# Redesigning a Nanobody Against a Tai4 Family Immunity Protein

The target is a T6SS amidase immunity protein of the Tai4 family, from Vibrionaceae.

Target sequence, numbered from 1: MEIRRLVGSIGITLCSLSATASPLSTQSDEQLFKNFALASCIATYYKGSDVAKDAITAMQGYREFSELPLESFFEVSYLLEKDDMASYKSKNGSIIELAYCVDFSNSDGVKKLYAKAKSEL

Starting nanobody (the binder), also numbered straight through from 1: QVQLVESGGGSVQAGGSLRLSCAASGQTSSILVVGWFRQAPGKEREGVAALWIQFGITYYADSVKGRFTVSLDNAKNTVYLQMNSLKPEDTALYYCAAKLRGIEIESLRDFYLYWGQGTQVTVSA

Predicted starting complex, target first:
């Protein structure tokens, strides 16, 4: 019998990496929240692409492994709507969405949302 | 401003199915999230499901996962809660609620500002 079910219920083994635990299960709530912010930004600004579809799937995973209130993750979308990407223009006036999204995930805004979510546990 | 009206509640025996509707009117294009909630007599109101409209992402409480499904009909501005394999423990007054863009909140307790009147679901053993 495969040990997967037993590890899930017993935690006997710090067990095979491939069989029993998602890589997401080892991330802190703070890291999960920052990664959620990155994924949601990519899903927003790369809408319709294969990477955006993958980002949407990632958002679900980062939320599922977090103990933070569900509504705190919805607040990231509101923060994105308020934010101004204009400062991320290249020399030719194009928006550099990837640079913005990486910085957004590390922004003071996301840090404040995380702190708010943590305080409301 | 939006208005939300639930319908589709009723009585059913355990193992049965019901579909609830949350019809939205008013500034419906501003709705970001629709949540389904329930409150049984003598209990606190609890979240059941949510739909993040922008991404089509759905969330479910553990107690209803695999049995309940949220869906959206954009043409009718209506969110549905399909409830299958109903149990007596699902008996409650069911509400839908909405978060709109452009509404700032100070506390996550105030996330949903617009609520329907509720529709009763009764599941007999």
């Amino acid at each position: 019998m495969e040990i997967r079910r037993l590890v899930g219920s017993i935690g006997i083994t710090l067990c095979s990496l491939s069989a029993t635990a998602s890589p997401l299960s080892t991330q802190s709530d703070e890291q999960l929240f920052k990664n959620f912010a990155l994924a949601s930004c990519i899903a927003t600004y790369y809408k319709g692409s294969d990477v955006a579809k993958d980002a949407i799937t990632a958002m679900q995973g980062y939320r599922e492994f977090s103990e933070l209130p569900l509504e705190s993750f919805f607040e990231v979308s509101y923060l994105l709507e308020k934010d101004d990407m204009a400062s991320y223009k290249s020399k030719n006036g194009s928006i550099i969405e990837l640079a913005y999204c990486v910085d957004f995930s590390n922004s003071d805004g996301v840090k404040k949302l995380y702190a708010k979510a943590k305080s409301e546990l | 401003q939006v208005q939300l009206v639930e319908s589709g509640g009723g009585s059913v025996q355990a193992g049965g199915s019901l579909r609830l509707s949350c019809a939205a009117s008013g500034q419906t294009s501003s709705i970001l999230v629709v949540g389904w909630f329930r409150q049984a007599p003598g209990k606190e109101r609890e979240g059941v499901a949510a739909l993040w409209i922008q991404f089509g992402i759905t969330y479910y409480a553990d107690s209803v996962k695999g049995r309940f499904t949220v869906s959206l009909d954009n043409a009718k501005n209506t969110v549905y809660l399909q409830m299958n394999s109903l149990k007596p423990e699902d008996t409650a007054l069911y509400y839908c609620a909405a978060k709109l863009r452009g509404i700032e909140i100070e506390s996550l307790r105030d996330f949903y500002l617009y609520w329907g009147q509720g529709t009763q679901v009764t599941v007999s053993a």

All the structures and outcomes below were computed by a model, and none has been tested in the laboratory.

## 1. Y59H and R101K

The parent here was the starting nanobody. Its Tyr59, in CDR2, packed against the target's Arg63, Leu70 and Phe74. Arg101, in CDR3, lay against the target's Glu81 and formed a salt bridge with it. Both residues were mutated together.

Relative to the parent, the pair was predicted to leave complex formation with the target unaffected, so the parent was kept. His59 held on to Arg63 and Leu70 but lost Phe74. Lys101 still touched Glu81, without the salt bridge, while the backbone of the binder's Gly102 gained a hydrogen bond to Glu81. The binder's Gln54 lost its hydrogen bond to Ser77. Lysine keeps arginine's positive charge, which may be why so little changed.

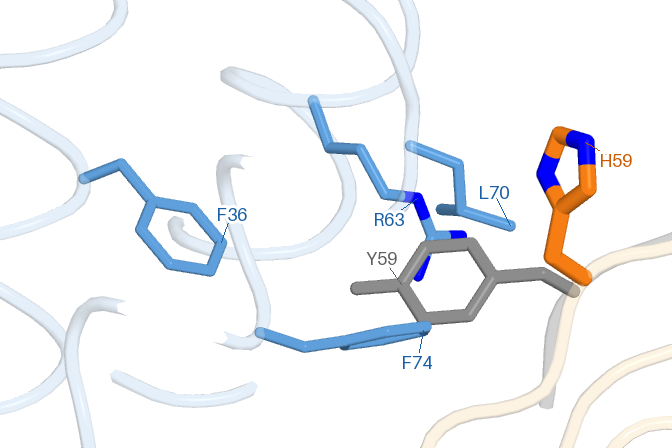
Close-up of Y59H, with the old side chain in gray, the new one in orange and the target's Phe36, Arg63, Leu70 and Phe74 in blue. The close-ups each come from a single predicted structure, whose polar contacts are dashed; the text follows the consensus of the predictions, so the two can differ.

## 2. I105V and L113Q

Both mutations fell in CDR3. Ile105 packed on the target's Glu75, and its backbone hydrogen-bonded to Lys116. Leu113 had no steady contact with the target.

With I105V and L113Q in place, the binder was predicted to bind the target more readily, and this design became the new parent. Val105 kept the backbone hydrogen bond to Lys116 but no longer packed on Glu75, and Gln113 was as detached from the target as Leu113 had been. The contacts therefore don't explain the gain, and the design can't say which mutation mattered.

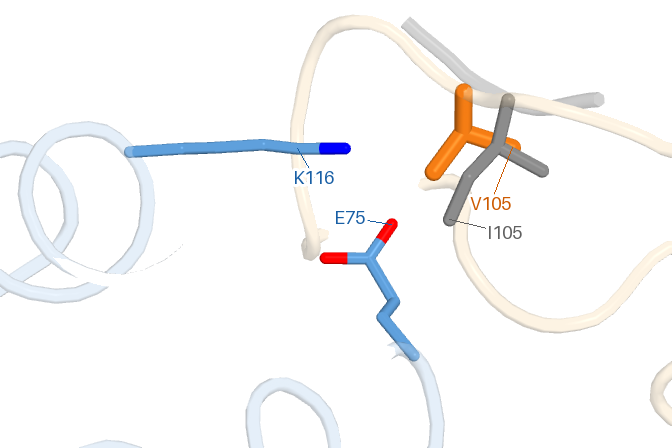
Close-up of I105V beside the target's Glu75 and Lys116.

## 3. I57F

Ile57 sits in CDR2, where it packed on the target's Ile56 and Gln60. This mutation put an aromatic ring in its place.

The takeaway for I57F: predicted binding deteriorated, and the parent stayed. Phe57 kept both contacts and even added Met59, so the contact list alone doesn't account for the loss. One possibility is that the bulkier ring fits this spot less comfortably than isoleucine.

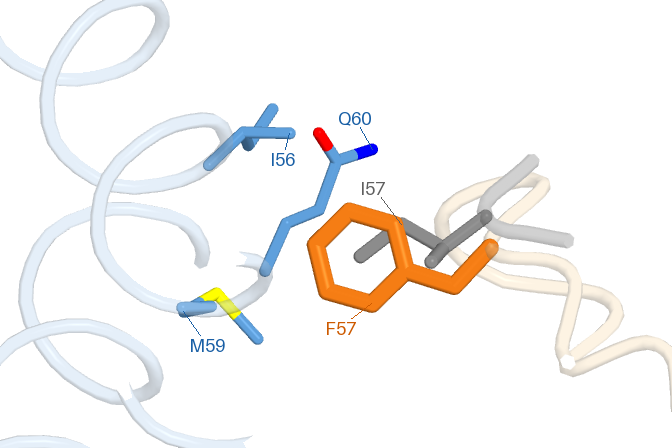
Close-up of I57F beside the target's Ile56, Met59 and Gln60.

## 4. W52L

Trp52, also in CDR2, spread over four target residues: Phe36, Met59, Phe74 and Ser77. The mutation replaced it with the much smaller leucine.

Relative to the parent, W52L was predicted to favor complex formation with the target, and it was carried forward. Leu52 touched only Phe74. Elsewhere in the binder, however, Leu32 in CDR1 now packed on the target's Tyr78, and Tyr112 in CDR3 gained a hydrogen bond to Glu71. Perhaps the smaller side chain let the neighboring loops settle better, though that is an inference. The lesson is that more contacts at one position need not mean a better design.

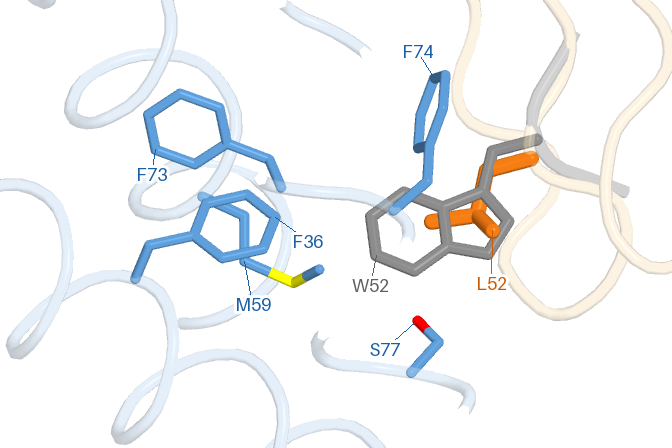
Close-up of W52L beside the target's Phe36, Met59, Phe73, Phe74 and Ser77.

## 5. L52N and S107H

Leu52 packed on the target's Phe74. Ser107, in CDR3, made a hydrogen bond to the target's Glu120. Here both were mutated.

With L52N and S107H, the binder was predicted to bind the target less readily, so the parent was retained. Asn52 still lay against Phe74, but His107 only grazed Lys116 and Glu120 and made no hydrogen bond. The binder's Leu108 also lost its packing on Glu75. Asparagine gave Phe74 a polar partner in place of a hydrophobic one and gained no hydrogen bond in return, which may have hurt. The two mutations can't be separated.

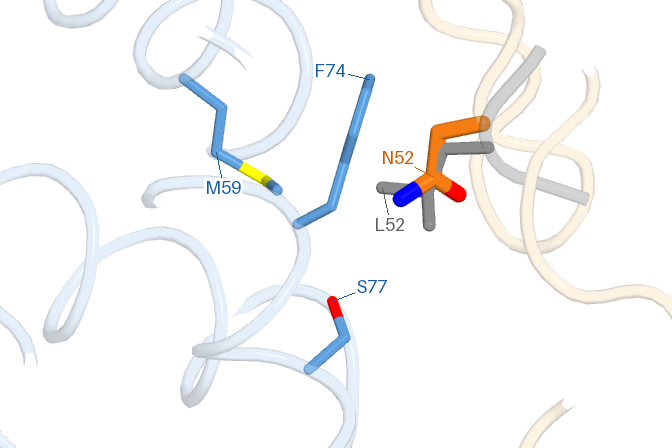
Close-up of L52N beside the target's Met59, Phe74 and Ser77.

## 6. G102H and V105L

Both positions are in CDR3. Gly102 made slight contact with the target's Tyr78, and Val105 offered its backbone hydrogen bond to Lys116.

The takeaway for G102H with V105L: predicted binding deteriorated, and the parent stood. Locally little changed, since His102 still brushed Tyr78 and Leu105 kept the backbone hydrogen bond. The losses came elsewhere in the binder: Leu32 came away from Tyr78, and Tyr112 lost its hydrogen bond to Glu71. Both new side chains are larger than the old ones, so crowding in the loop is a possible cause.

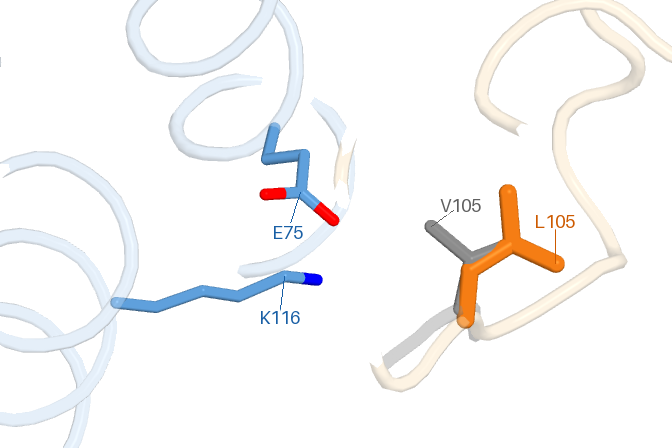
Close-up of V105L beside the target's Glu75 and Lys116.

## 7. F111L and Y112F

These neighbors lie near the end of CDR3. Phe111 packed on the target's Glu71, Phe74 and Glu75. Tyr112 packed on Glu71 and hydrogen-bonded to it.

Relative to the parent, the pair was predicted to disfavor complex formation with the target, and strongly, so the parent was kept. Leu111 retained all three contacts, but Phe112 lost Glu71 and only skimmed Phe74. Three other binder contacts went too: Leu52 with Phe74, the Ser107 hydrogen bond to Glu120, and Leu108 with Glu75. Phenylalanine lacks tyrosine's hydroxyl and can't replace its hydrogen bond, a likely part of the cost, though the pairing leaves the shares unknown.

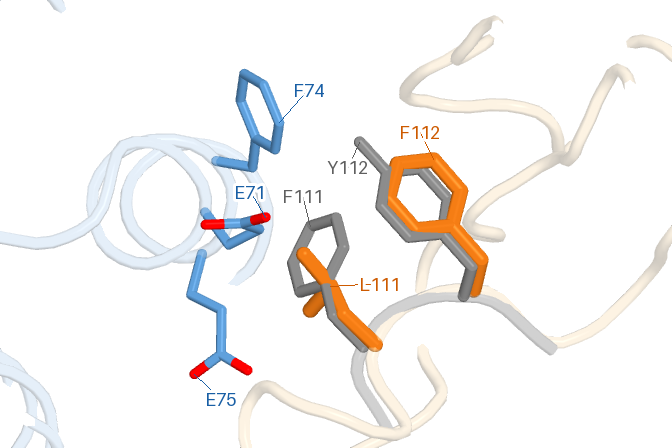
Close-up of F111L and Y112F beside the target's Glu71, Phe74 and Glu75.

## 8. Y59L and E104Y

Tyr59 packed on the target's Arg63, Leu70 and Phe74. Glu104, in CDR3, packed on Tyr78 and formed a salt bridge with the target's Lys82. Both were mutated.

With Y59L and E104Y, the binder was predicted to bind the target less readily, and the parent remained. Leu59 kept all three of tyrosine's contacts. Tyr104 made only faint contact with Tyr78 and Lys116, and the binder's Leu32 lost Tyr78. Tyrosine carries no negative charge to pair with Lys82, which may have contributed, but the design doesn't isolate that effect.

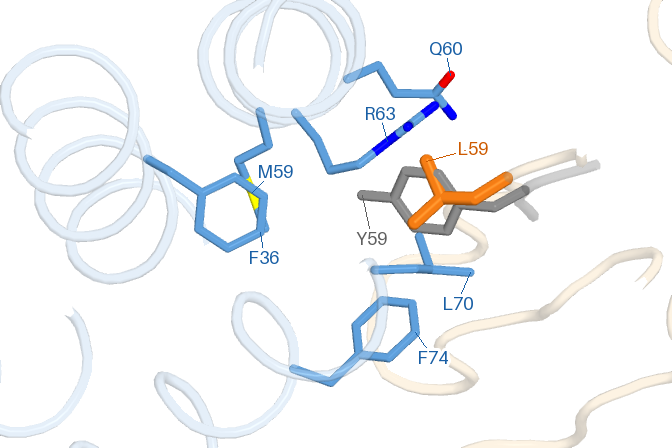
Close-up of Y59L beside the target's Phe36, Met59, Gln60, Arg63, Leu70 and Phe74.

## 9. L108R

Leu108, in CDR3, was one of the busiest binder residues. It packed on the target's Pro69, Glu71, Ser72, Glu75, Lys116 and Glu120, and its backbone hydrogen-bonded to Glu120.

The takeaway for L108R: predicted binding deteriorated, and the parent stayed. Arg108 kept the backbone hydrogen bond but packed only on Pro69 and Glu71. The binder's Ser107 and Tyr112 lost their hydrogen bonds to Glu120 and Glu71. A charged side chain seems a poorer fit than a compact hydrophobic one here, even with acidic target residues nearby.

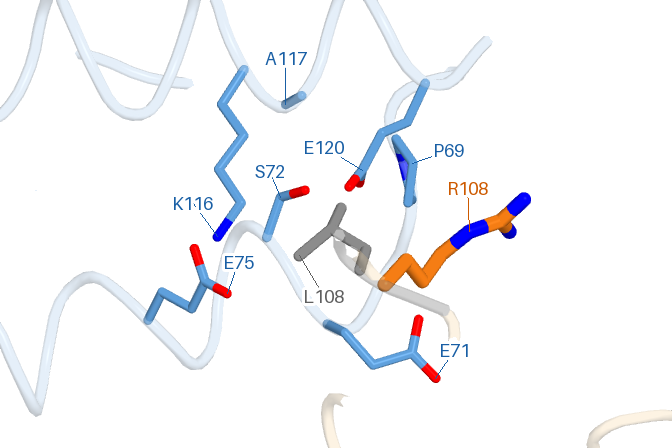
Close-up of L108R beside the target's Pro69, Glu71, Ser72, Glu75, Lys116, Ala117 and Glu120.

## 10. E106Y and S107R

Glu106, in CDR3, had only light contact with the target's Lys116 and Glu120. Next to it, Ser107 hydrogen-bonded to Glu120. Both were mutated.

Relative to the parent, the pair was predicted to leave complex formation with the target unaffected, and it was not carried forward. Tyr106 and Arg107 each made only light contact with Lys116 and Glu120, and the serine's hydrogen bond was gone. Elsewhere in the binder, the backbone of Thr58 gained a hydrogen bond to Gln60, while Glu104 lost its packing on Tyr78. Contacts this light may explain why the change was tolerated.

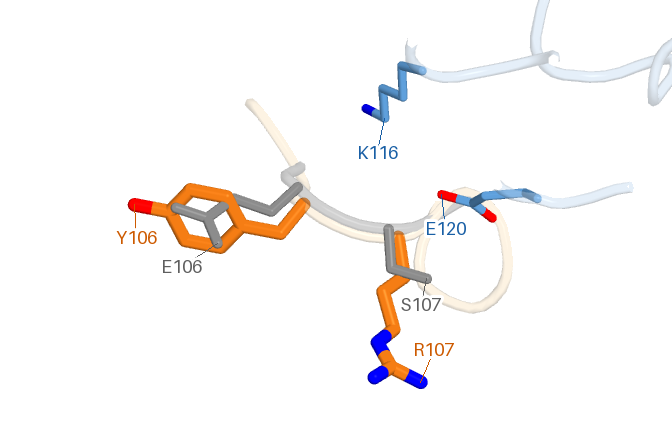
Close-up of E106Y and S107R beside the target's Lys116 and Glu120.

## 11. L52Q and I57L

Both mutations were in CDR2. Leu52 packed on the target's Phe74, and Ile57 on Ile56, Met59 and Gln60.

With L52Q and I57L, the binder was predicted to bind the target as before, and the parent was kept. Gln52 stayed on Phe74 and added a hydrogen bond to Ser77. Leu57 kept all three contacts, and the backbone of Thr58 again hydrogen-bonded to Gln60. Leucine is close to isoleucine in size and character, which may be why position 57 accepted it.

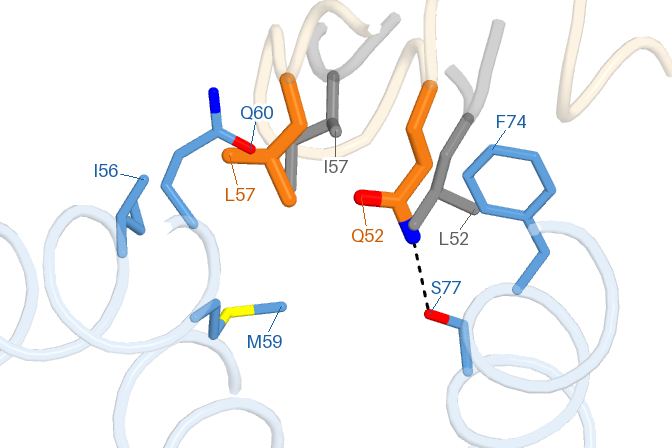
Close-up of L52Q and I57L beside the target's Ile56, Met59, Gln60, Phe74 and Ser77.

## 12. T58Q and F111R

Thr58, in CDR2, made marginal contact with the target's Gln60. Phe111 packed on Glu71, Phe74 and Glu75. Both were mutated.

The takeaway for T58Q with F111R: predicted binding deteriorated sharply, and the parent stayed. Neither new side chain had a steady contact with the target. The binder's Arg109 gained hydrogen bonds to Glu120 and Leu108 reached Ala117, but Leu108 lost Pro69, Ala50 lost Phe74 and Glu104 lost Tyr78. Replacing an aromatic ring with a charged chain probably forfeited the packing on Phe74, though T58Q may have played a part.

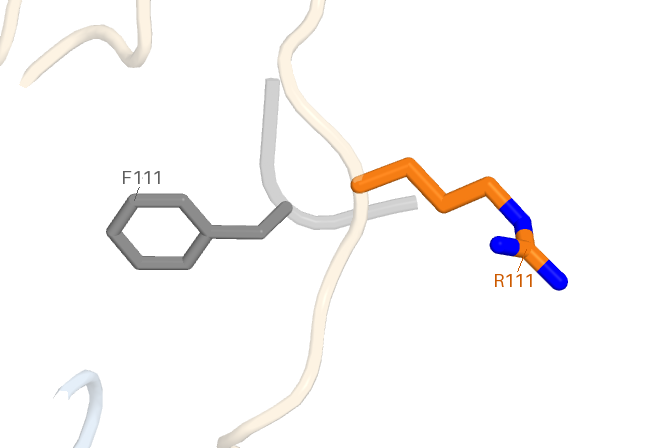
Close-up of F111R, with the old binder laid onto the new pose and no target residue close enough to be drawn.

## 13. K99R and S107R

Lys99, in CDR3, had no steady contact with the target. Ser107 hydrogen-bonded to Glu120. Both became arginine.

Relative to the parent, the pair was predicted to favor complex formation with the target, and it became the new parent. Arg99 formed a salt bridge with Glu75, and the binder's Arg101 now packed on Tyr78. Arg107 touched Lys116 and Glu120 only lightly. Glu104 lost Tyr78, Leu108 lost Glu75, and Tyr112 lost its hydrogen bond to Glu71. The new charge pairing at position 99 is the likelier source of the gain, since S107R had made no difference alongside E106Y, but no design tested K99R alone.

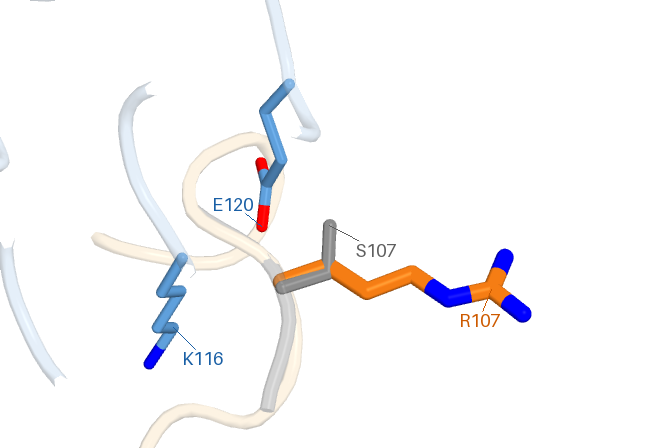
Close-up of S107R beside the target's Lys116 and Glu120.

## 14. R101D

Arg101 packed on the target's Tyr78 and formed a salt bridge with Glu81. This single mutation reversed its charge.

With R101D, the binder was predicted to bind the target far less readily, and the parent was kept. Asp101 sat close to Glu81, negative facing negative. The backbone of the binder's Gly102 lost its hydrogen bond to Tyr78, while Phe55 gained contact with Thr44. Swapping an attraction for a repulsion is the probable reason, and here no second mutation blurs the picture.

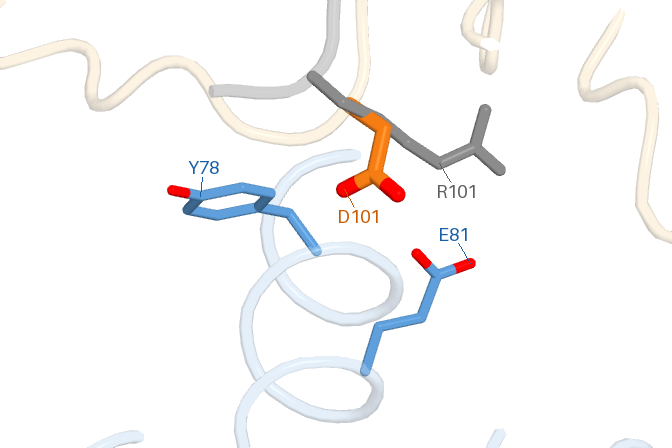
Close-up of R101D beside the target's Tyr78 and Glu81.

## 15. R107S and F111Y

Arg107 made light contact with the target's Lys116 and Glu120. Phe111 packed on Glu71, Phe74 and Glu75. Here position 107 went back to serine and position 111 became tyrosine.

The takeaway for R107S with F111Y: predicted binding improved, and the design became the new parent. Ser107 touched the same two residues just as lightly. Tyr111 kept all three of phenylalanine's contacts and added a hydrogen bond to Glu75. The binder's Tyr112 regained its hydrogen bond to Glu71, while Leu108 gave up Glu71 and Lys116. Tyrosine keeps the aromatic ring and adds a hydroxyl, a plausible source of the gain, though the mutations came together.

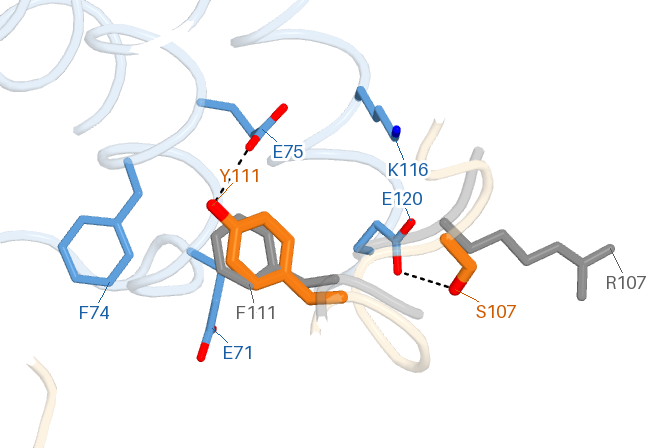
Close-up of R107S and F111Y beside the target's Glu71, Phe74, Glu75, Lys116 and Glu120.

## 16. F55V and V105Y

Phe55, in CDR2, packed on the target's Ser40, Ala43, Ile56 and Met59. Val105 contributed its backbone hydrogen bond to Lys116. Both were mutated.

Relative to the parent, the pair was predicted to disfavor complex formation with the target, so the parent stayed. The binder shifted on the target's surface, and Val55 had no steady contact. Tyr105 kept the backbone hydrogen bond and packed on Glu75 and Lys116. Ile57 lost Gln60, Thr58 lost its backbone hydrogen bond to Gln60, and Arg99 lost Tyr78. Valine is probably too small to replace phenylalanine's packing, though V105Y may share the blame.

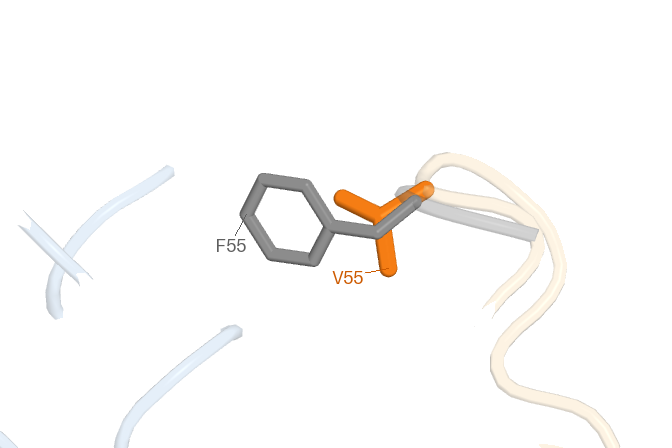
Close-up of F55V, with the old binder laid onto the new pose and no target residue close enough to be drawn.

## The best design

The overall best was design 15, predicted to be far better than the starting nanobody. It differs from the start by W52L, K99R, I105V, F111Y and L113Q.

Final nanobody sequence: QVQLVESGGGSVQAGGSLRLSCAASGQTSSILVVGWFRQAPGKEREGVAALLIQFGITYYADSVKGRFTVSLDNAKNTVYLQMNSLKPEDTALYYCAARLRGIEVESLRDYYQYWGQGTQVTVSA

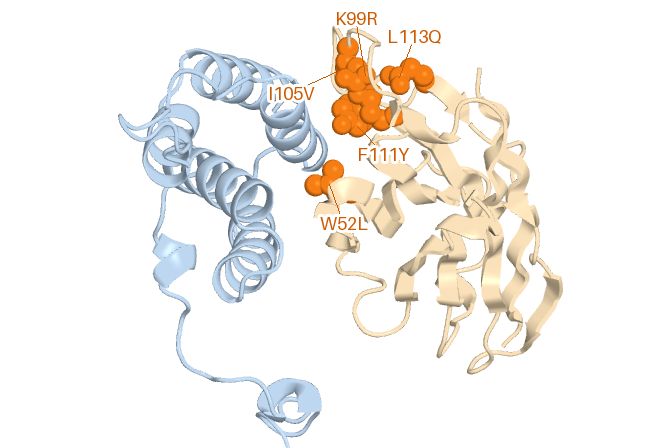
The whole final complex, with the target in pale blue, the binder in pale orange and the side chains that differ from the start as orange spheres.

## What this target wants from a binder

The predictions favor a binder that pairs a hydrophobic CDR2 with a CDR3 that is both aromatic and positively charged.

In CDR2, they favor phenylalanine at position 55, against the target's Ala43, Ile56 and Met59, and a mid-sized aliphatic residue at 57, where phenylalanine did worse. At 52, leucine did better than tryptophan. Glutamine was tolerated there and asparagine was not, each tested alongside another mutation. Tyrosine remains the safe choice at 59.

In CDR3, the clearest need is a positive charge at 101, facing Glu81. Aspartate there was strongly disfavored, while lysine passed in a paired test. Arginine at 99, facing Glu75, looks helpful. Position 111 seems to want an aromatic ring on Phe74, preferably tyrosine, since leucine and arginine both appeared in badly weakened pairs. Tyrosine at 112 and leucine at 108 also look worth keeping. Valine suits 105, where the backbone hydrogen bond to Lys116 survived every mutation, and bulkier residues appeared only in weaker designs. Position 107 matters less, with serine and arginine both accepted.

The things to avoid are negative charge facing the target's acidic patch, charged side chains where CDR3 packs on Phe74 and Pro69, and extra bulk in CDR2 added only to gain contacts.